# Fitting a nanobody to the quinol monooxygenase YgiN

A surface that mixes oily and charged groups poses a chemical problem: a binder must cover the first without burying the second unpartnered. This site on YgiN, a quinol monooxygenase from Bacillales, is such a surface. Its helices and strands set phenylalanine, valine and proline among glutamates, glutamines and arginines.

Target sequence: MLTIIAKMIAKEGKEEETFQVLKKLIKPTQEEDGNILYNLHRQPDNPKAFFFYEVWASEEAFQAHTQSEHILRYREKMSDLLDEREVYPLSKID

Starting nanobody: QVQLVESGGGLVQPGRSLRLSCAASGYNFDLLYMAWYRQAPGKQRELVASIFLGYSTKYADSVKGRFTISRDNGKNTVYLQMNSLKPEDTAVYYCNVDYGRYWGQGTQVTVSS

The two are predicted to dock like this:
């Protein structure tokens, strides 16, 4: 099991366009083999800040996801939409 | 647009160490997959080591236990620590990011007495 937190900070004035682009990733990602959870969140007091909370069955499943067509299309837009993006791979602590 | 700058190659005696670096620039966001390949004269380019997500590593059998791949947290520098070097490690070493999409120009490592 692999947990991912992905942080995206939209450029000033790109908040709504960023939301619409990120929203389109949800359904295709949830249909991928090995996706357990894929939820988009927005920080309540910062309209530029978006977070994906993701759970994947394996690192291999997440690696395949990073090469998917919907992710590659999104990556082409990232430099126009985002000031920051960071990916945090996490292990669950029991 | 992505540029990869390798450094750290050279001529060393068997049993010595070298540390290779590769800095990626021209890409604003994390590269999740980074790797080192090598090519000796007359041979095909082969994977030496890879790192995914900054921690998930794989090694060629011939280097396992002697070489260590690591990555700077944040952006976009990958390292190869090469210990106990042998003449058969002589090759041009190439940095690769993004699953073969971007390659460096290579840095020569020569191990000879």

Residues are numbered sequentially along each chain, not by an antibody scheme. All structures were modelled, and every verdict on binding is a prediction drawn from those models, not a measurement. Each mutant was made from, and compared with, the best design so far.

## 1. Y99→K

In the binder's CDR3, Y99 lay against the target's helical Q63 and Q67. With lysine there, predicted affinity stayed about level, and the starting design was kept. K99 touched only Q67, suggesting that the aromatic ring had contributed little.

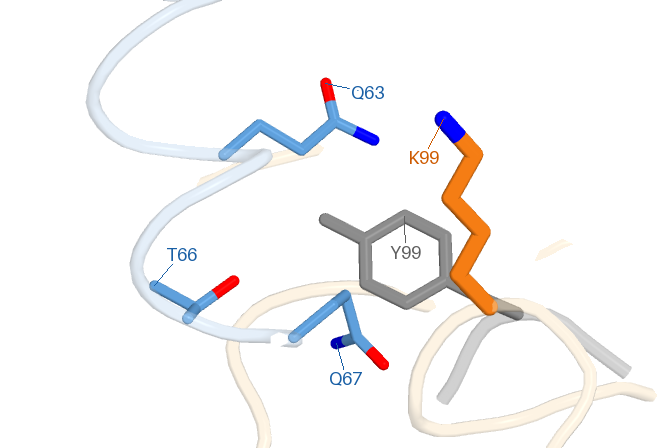
Y99→K near target Q63, T66 and Q67, with the old side chain gray, the new one orange and target residues blue. Each close-up shows one of several predicted models, with close polar atoms joined by dashes; the description keeps to bonds found in a majority of the models.

## 2. N28→W

N28, in CDR1, had no steady contact with the target. Tryptophan was predicted to stabilize the complex, and this became the best design so far. W28 found no steady partner either, but binder D30 traded its proximity to the like-charged target E86 for a salt bridge with target R85. The benefit may have come indirectly, through the loop's position.

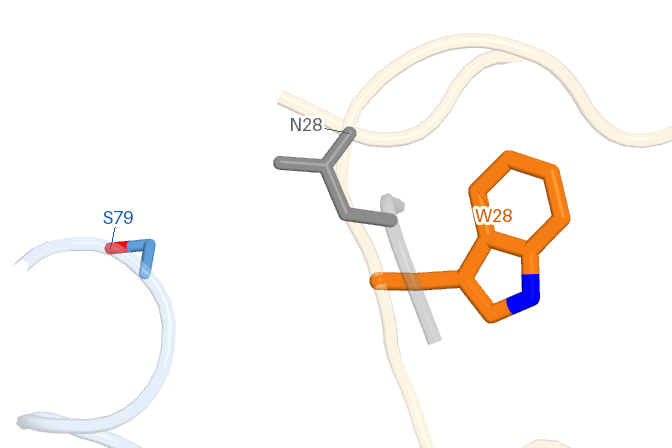
N28→W beside target S79.

## 3. Y99→K

With W28 in place, Y99 hydrogen-bonded to target Q63 and rested against Q63 and Q67. Computed binding was again essentially unchanged by lysine, and the mutation was not kept. K99 touched only Q63, without the hydrogen bond, so that bond appeared dispensable.

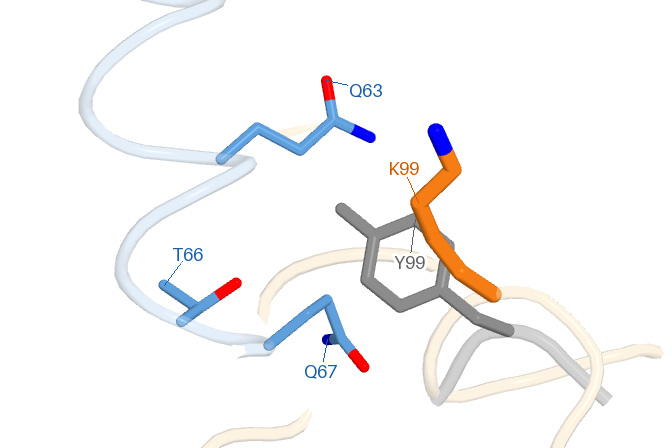
Y99→K with target Q63, T66 and Q67.

## 4. Y99→K/G100→E

The same replacement of Y99, the partner of target Q63 and Q67, was paired with glutamate at G100, which had no steady target contact. Predicted affinity rose, and both mutations were carried forward. K99 only grazed the glutamines, and E100 made no lasting contact. Since lysine alone had been neutral, the gain seems to have required E100, alone or with K99. The contacts did not explain it.

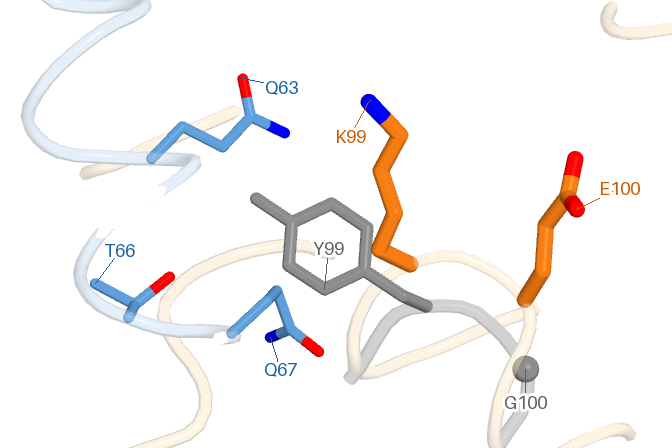
Y99→K/G100→E near target Q63, T66 and Q67.

## 5. D98→G

CDR3's D98 formed a salt bridge with target R75 and a hydrogen bond with target Q67. On changing it to glycine, the modelled interaction got much weaker. G98 merely brushed Q67, and binder D30 also lost its bridge to target R85. Removing the carboxylate probably cost a polar anchor on the helices, and glycine may have loosened the loop.

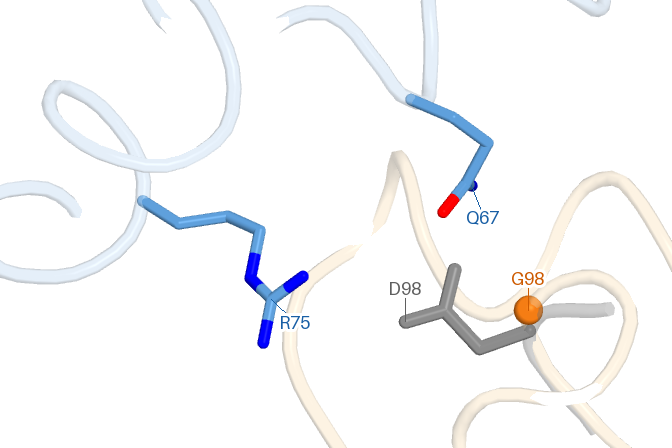
D98→G with target Q67 and R75.

## 6. F29→I

The ring of F29, in CDR1, leaned on target R75. Computed binding went down with isoleucine. I29 held no steady contact, binder W28 shifted onto target L82, D83 and E84, and D30's salt bridge disappeared. A shorter, branched side chain may be a poor substitute for a flat ring against arginine.

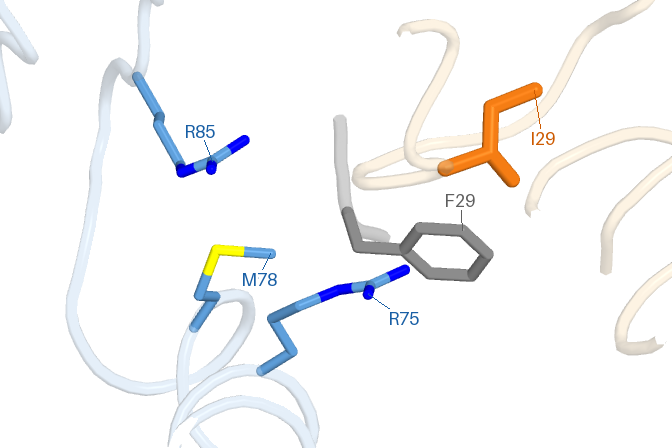
F29→I among target R75, M78 and R85.

## 7. W28→E

In the best design so far, W28 rested on target S79. Glutamate was predicted to destabilize the complex. E28 still touched S79, but binder F29 moved from target R75 to L82 and E84, and D30 no longer paired with target R85. This fitted the idea that tryptophan helped position its neighbors.

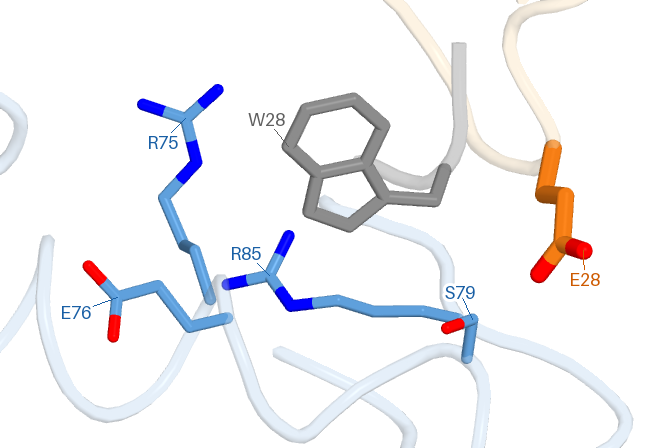
W28→E near target R75, E76, S79 and R85.

## 8. Y33→K

Y33, in CDR1, only skimmed target Q63. When it became lysine, the modelled interface deteriorated sharply. K33 actually made fuller contact with Q63, but binder F29 left target R75 for R85, while binder D30 met target R75 and M78. The tyrosine may have supported the loop's arrangement, a role its slight target contact would not reveal.

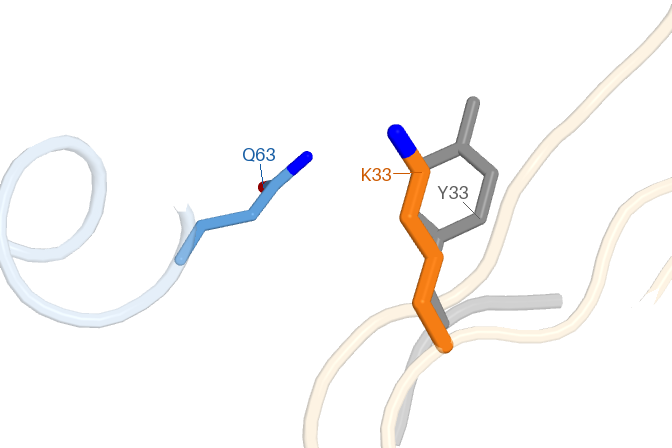
Y33→K beside target Q63.

## 9. S56→A

In CDR2, S56 donated a hydrogen bond to target E59, which alanine cannot do through its side chain. The modelled interaction got stronger, and A56 joined the best design so far. It hardly touched E59, but binder F29 gained a backbone hydrogen bond to target R85, and Y33 settled against target Q63. The serine's bond may have been worth less than this adjusted fit, since an exposed carboxylate is readily satisfied by water.

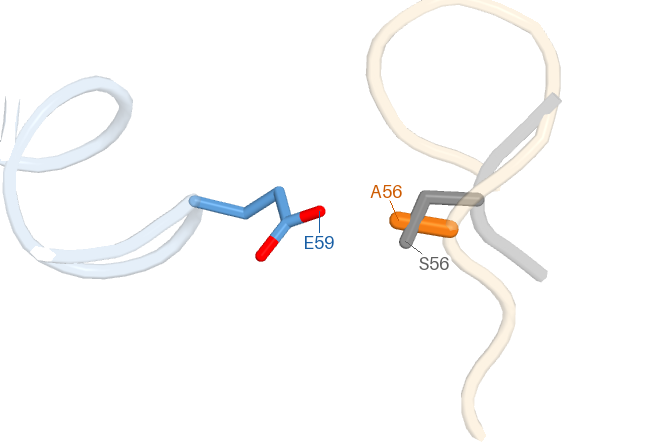
S56→A beside target E59.

## 10. L32→P

CDR1's L32 covered the target's hydrophobic F62 and V87. Predicted affinity fell steeply with proline. The mutant could not be placed reliably on the target, so its contacts were unknown. Proline has less reach than leucine and constrains the backbone, and either could have spoiled the fit.

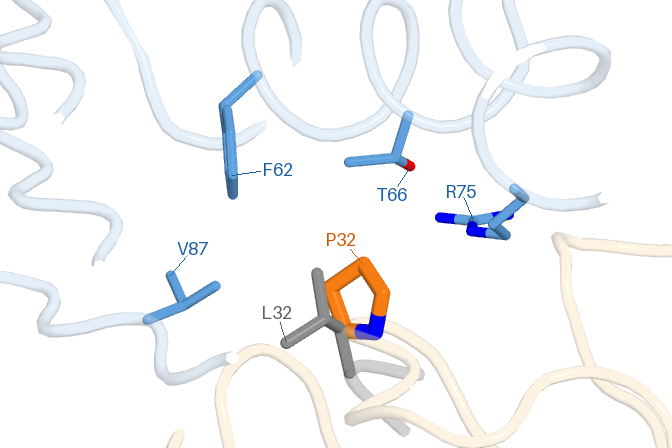
L32→P with target F62, T66, R75 and V87.

## 11. W28→N/A56→S

Both positions returned to their starting residues. W28 had been making a backbone hydrogen bond to target R85, while A56 lay just within reach of target E59. Computed binding went down markedly. S56 regained its bond to E59 and N28 touched target S79, but both backbone bonds to R85, from binder positions 28 and 29, vanished. The restored serine bond apparently could not compensate, though this mutant did not separate the two mutations.

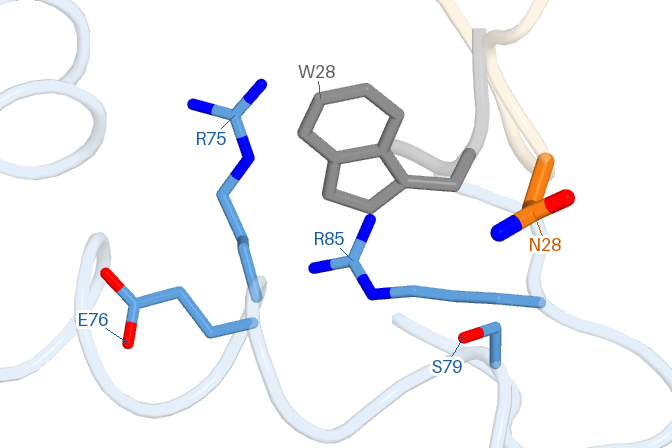
W28→N near target R75, E76, S79 and R85.

## 12. L53→F

L53, in CDR2, sat against target F62 and P89. Phenylalanine was predicted to destabilize the complex severely, and no dependable binding geometry emerged. Both side chains are hydrophobic, so shape was the likelier problem: a larger, rigid ring may not fit where leucine did.

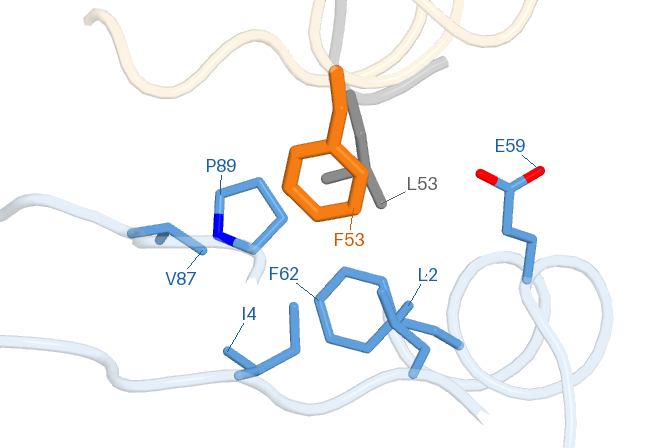
L53→F among target L2, I4, E59, F62, V87 and P89.

## 13. Y55→R

CDR2's Y55 hydrogen-bonded to target E59 and lay against both E59 and P89. With arginine, the modelled interface deteriorated badly. R55 formed a salt bridge with E59, but the P89 contact went, as did CDR1's backbone bonds to target R85. Charge pairing seemingly could not replace a residue that served a polar and a nonpolar neighbor at once.

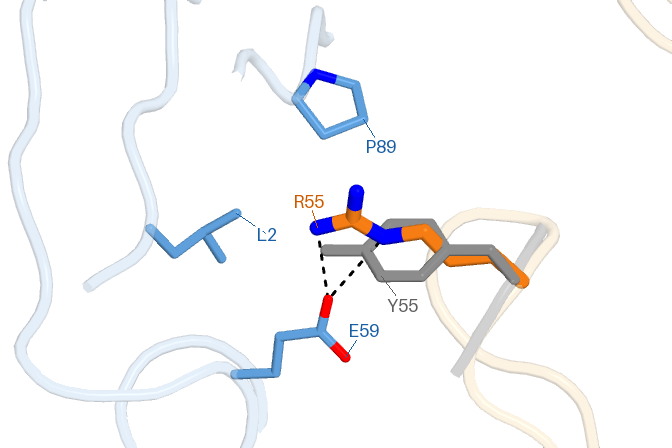
Y55→R with target L2, E59 and P89.

## 14. F52→V/R101→L

F52, in CDR2, contacted target E59, F62 and Q63. R101, in CDR3, hydrogen-bonded to target Q67 and touched L72, while lying near the like-charged R75. The pair of mutations brought a large fall in predicted affinity, and the model gave no trustworthy placement. Any relief of charge repulsion was presumably outweighed by losing the ring, the hydrogen bond or both.

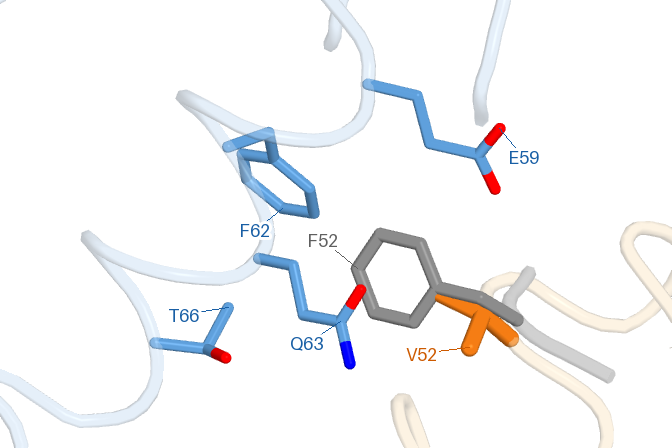
F52→V with target E59, F62, Q63 and T66.

## 15. F29→R

By this stage, F29 both rested on target R75 and bonded through its backbone to target R85. Arginine made the modelled interaction far weaker. R29 had no stable contact, and the hydrogen bonds from binder W28 to R85 and from binder R101 to target Q67 were lost. A positive charge was probably unwelcome near two target arginines, besides lacking the ring that isoleucine had also removed.

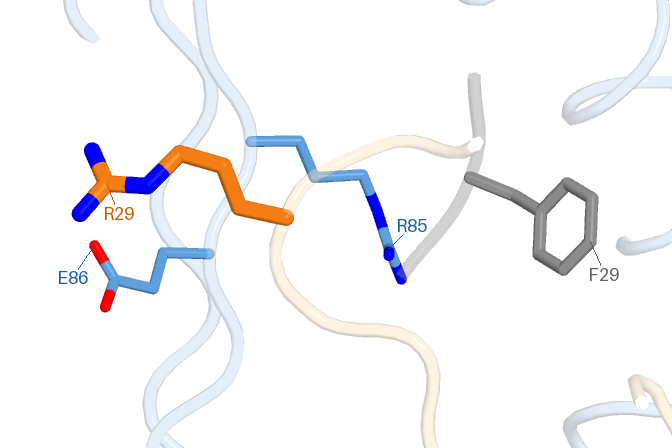
F29→R near target R85 and E86, with the old binder laid onto the new pose.

## 16. F29→W/D98→M

This mutant enlarged F29, the partner of target R75 and R85, and removed the charge of D98, which bonded to target Q67 and R75. Computed binding went down a long way. W29 made no steady contact, and M98 only grazed target T66, Q67, L72 and R75. Losing the carboxylate was a plausible cause, as with glycine, but the tryptophan may also have contributed.

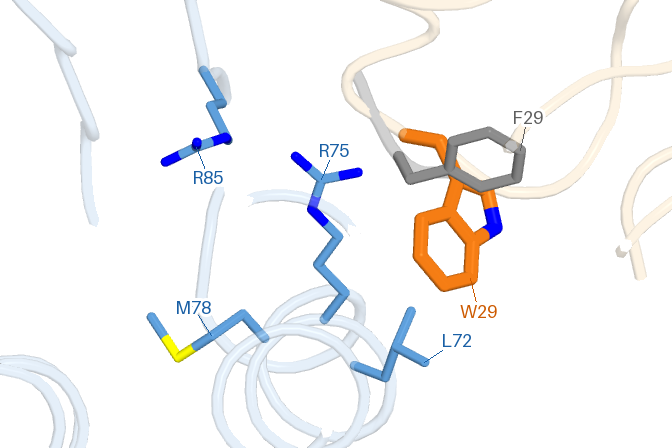
F29→W among target L72, R75, M78 and R85.

## 17. F29→W/D30→Y

Tryptophan again replaced F29, this time alongside tyrosine at D30, which had touched target R85 and V87 and formed a salt bridge with R85. Predicted affinity dropped heavily. W29 reached target R75, M78 and R85, and Y30 lay against R75, but the salt bridge was gone and binder L32 lost target V87. Two bulkier residues may have displaced the loop, although neither was tested alone.

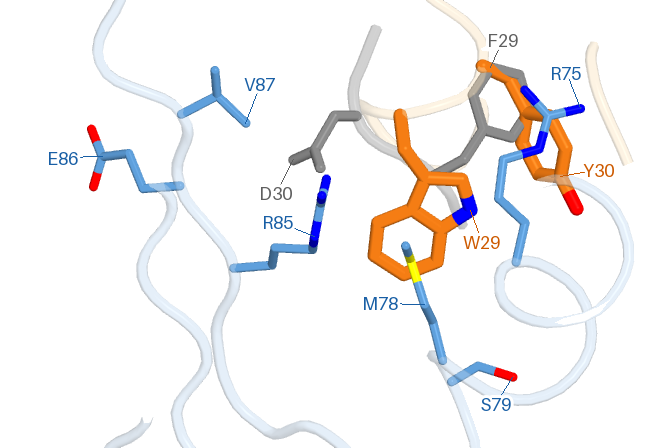
F29→W/D30→Y with target R75, M78, S79, R85, E86 and V87.

## 18. F29→L/Y55→R

Two rings were replaced together: F29, against target R75, and Y55, against target E59 and P89. The combination was predicted to destabilize the complex greatly, and its position on the target was uncertain. Y55→R had already caused a large loss by itself, so little could be concluded about leucine except that it offered no rescue.

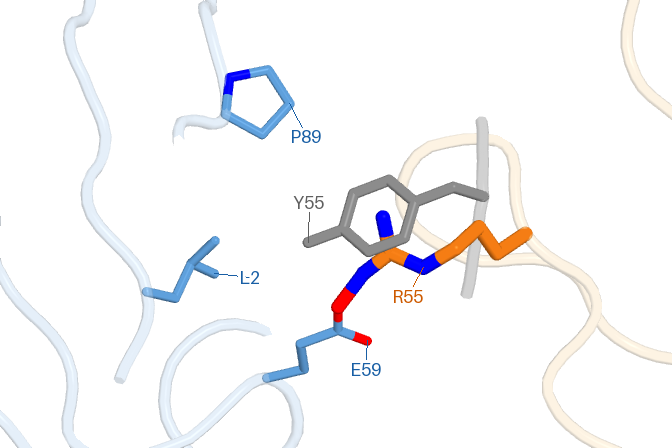
Y55→R near target L2, E59 and P89.

## 19. W28→N

W28, with its backbone bond to target R85, reverted to asparagine while A56 stayed. The modelled interface deteriorated substantially. N28 just brushed target S79, both CDR1 backbone bonds to R85 disappeared, and binder D30 left target V87. This reversion alone was therefore enough for a large loss. Because asparagine offers the same backbone groups, tryptophan probably helped by holding them in place.

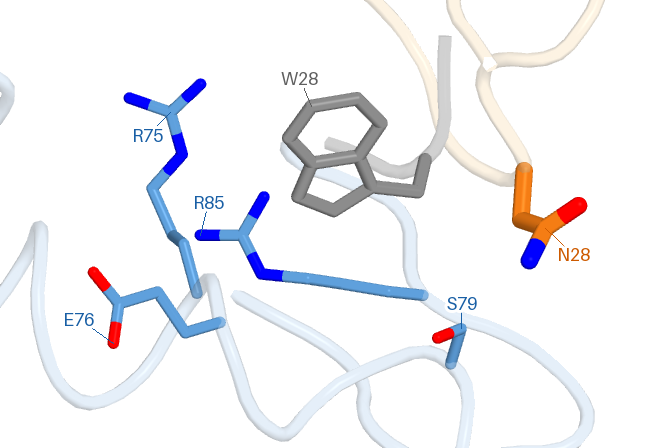
W28→N with target R75, E76, S79 and R85.

## What this target wants from a binder

The best design overall was mutant 9, carrying N28→W/S56→A/Y99→K/G100→E. Its predicted affinity was far above that of the starting nanobody, and its interface was modelled with confidence.

Final nanobody: QVQLVESGGGLVQPGRSLRLSCAASGYWFDLLYMAWYRQAPGKQRELVASIFLGYATKYADSVKGRFTISRDNGKNTVYLQMNSLKPEDTAVYYCNVDKERYWGQGTQVTVSS

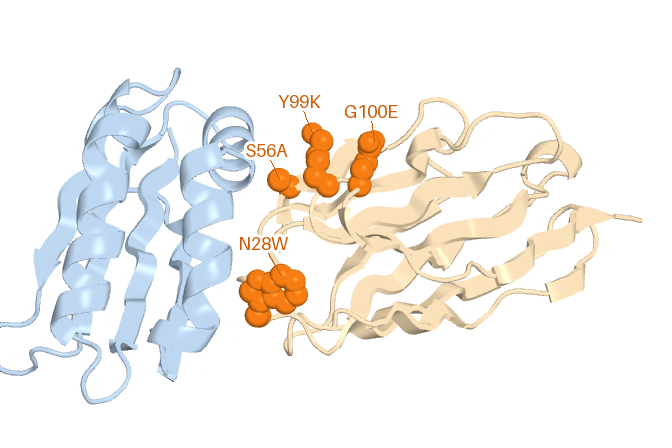
The final complex, with the target pale blue, the binder pale orange and side chains that differ from the start as orange spheres.

The predictions favor well-fitted hydrophobic cover for the target's F62, V87 and P89. The binder supplied it with leucines at 32 and 53 and phenylalanine at 52, although that last residue was only changed as part of a pair. Tyrosine is favored at binder position 55, where it served both target E59 and P89, and small, nonpolar alanine at 56.

Around the target's arginines, the models favor carboxylates: binder D98 for R75 and, less directly tested, D30 for R85. In CDR1 they also prefer W28, F29 and Y33, which seem to keep the loop seated, with F29 against target R75 and backbone bonds reaching R85. Binder position 99 accepted tyrosine or lysine, and E100 helped in the company of K99 for reasons that remained unclear. The binder's framework K75 also paired with target E86, but was never varied.

The predictions argue against proline at binder position 32, phenylalanine at 53, positive charges at 29, 33 or 55, and removing the side chain at 98 or the rings at 28 and 29. On this site, a new salt bridge or hydrogen bond should be judged by what happens to the rest of the modelled interface.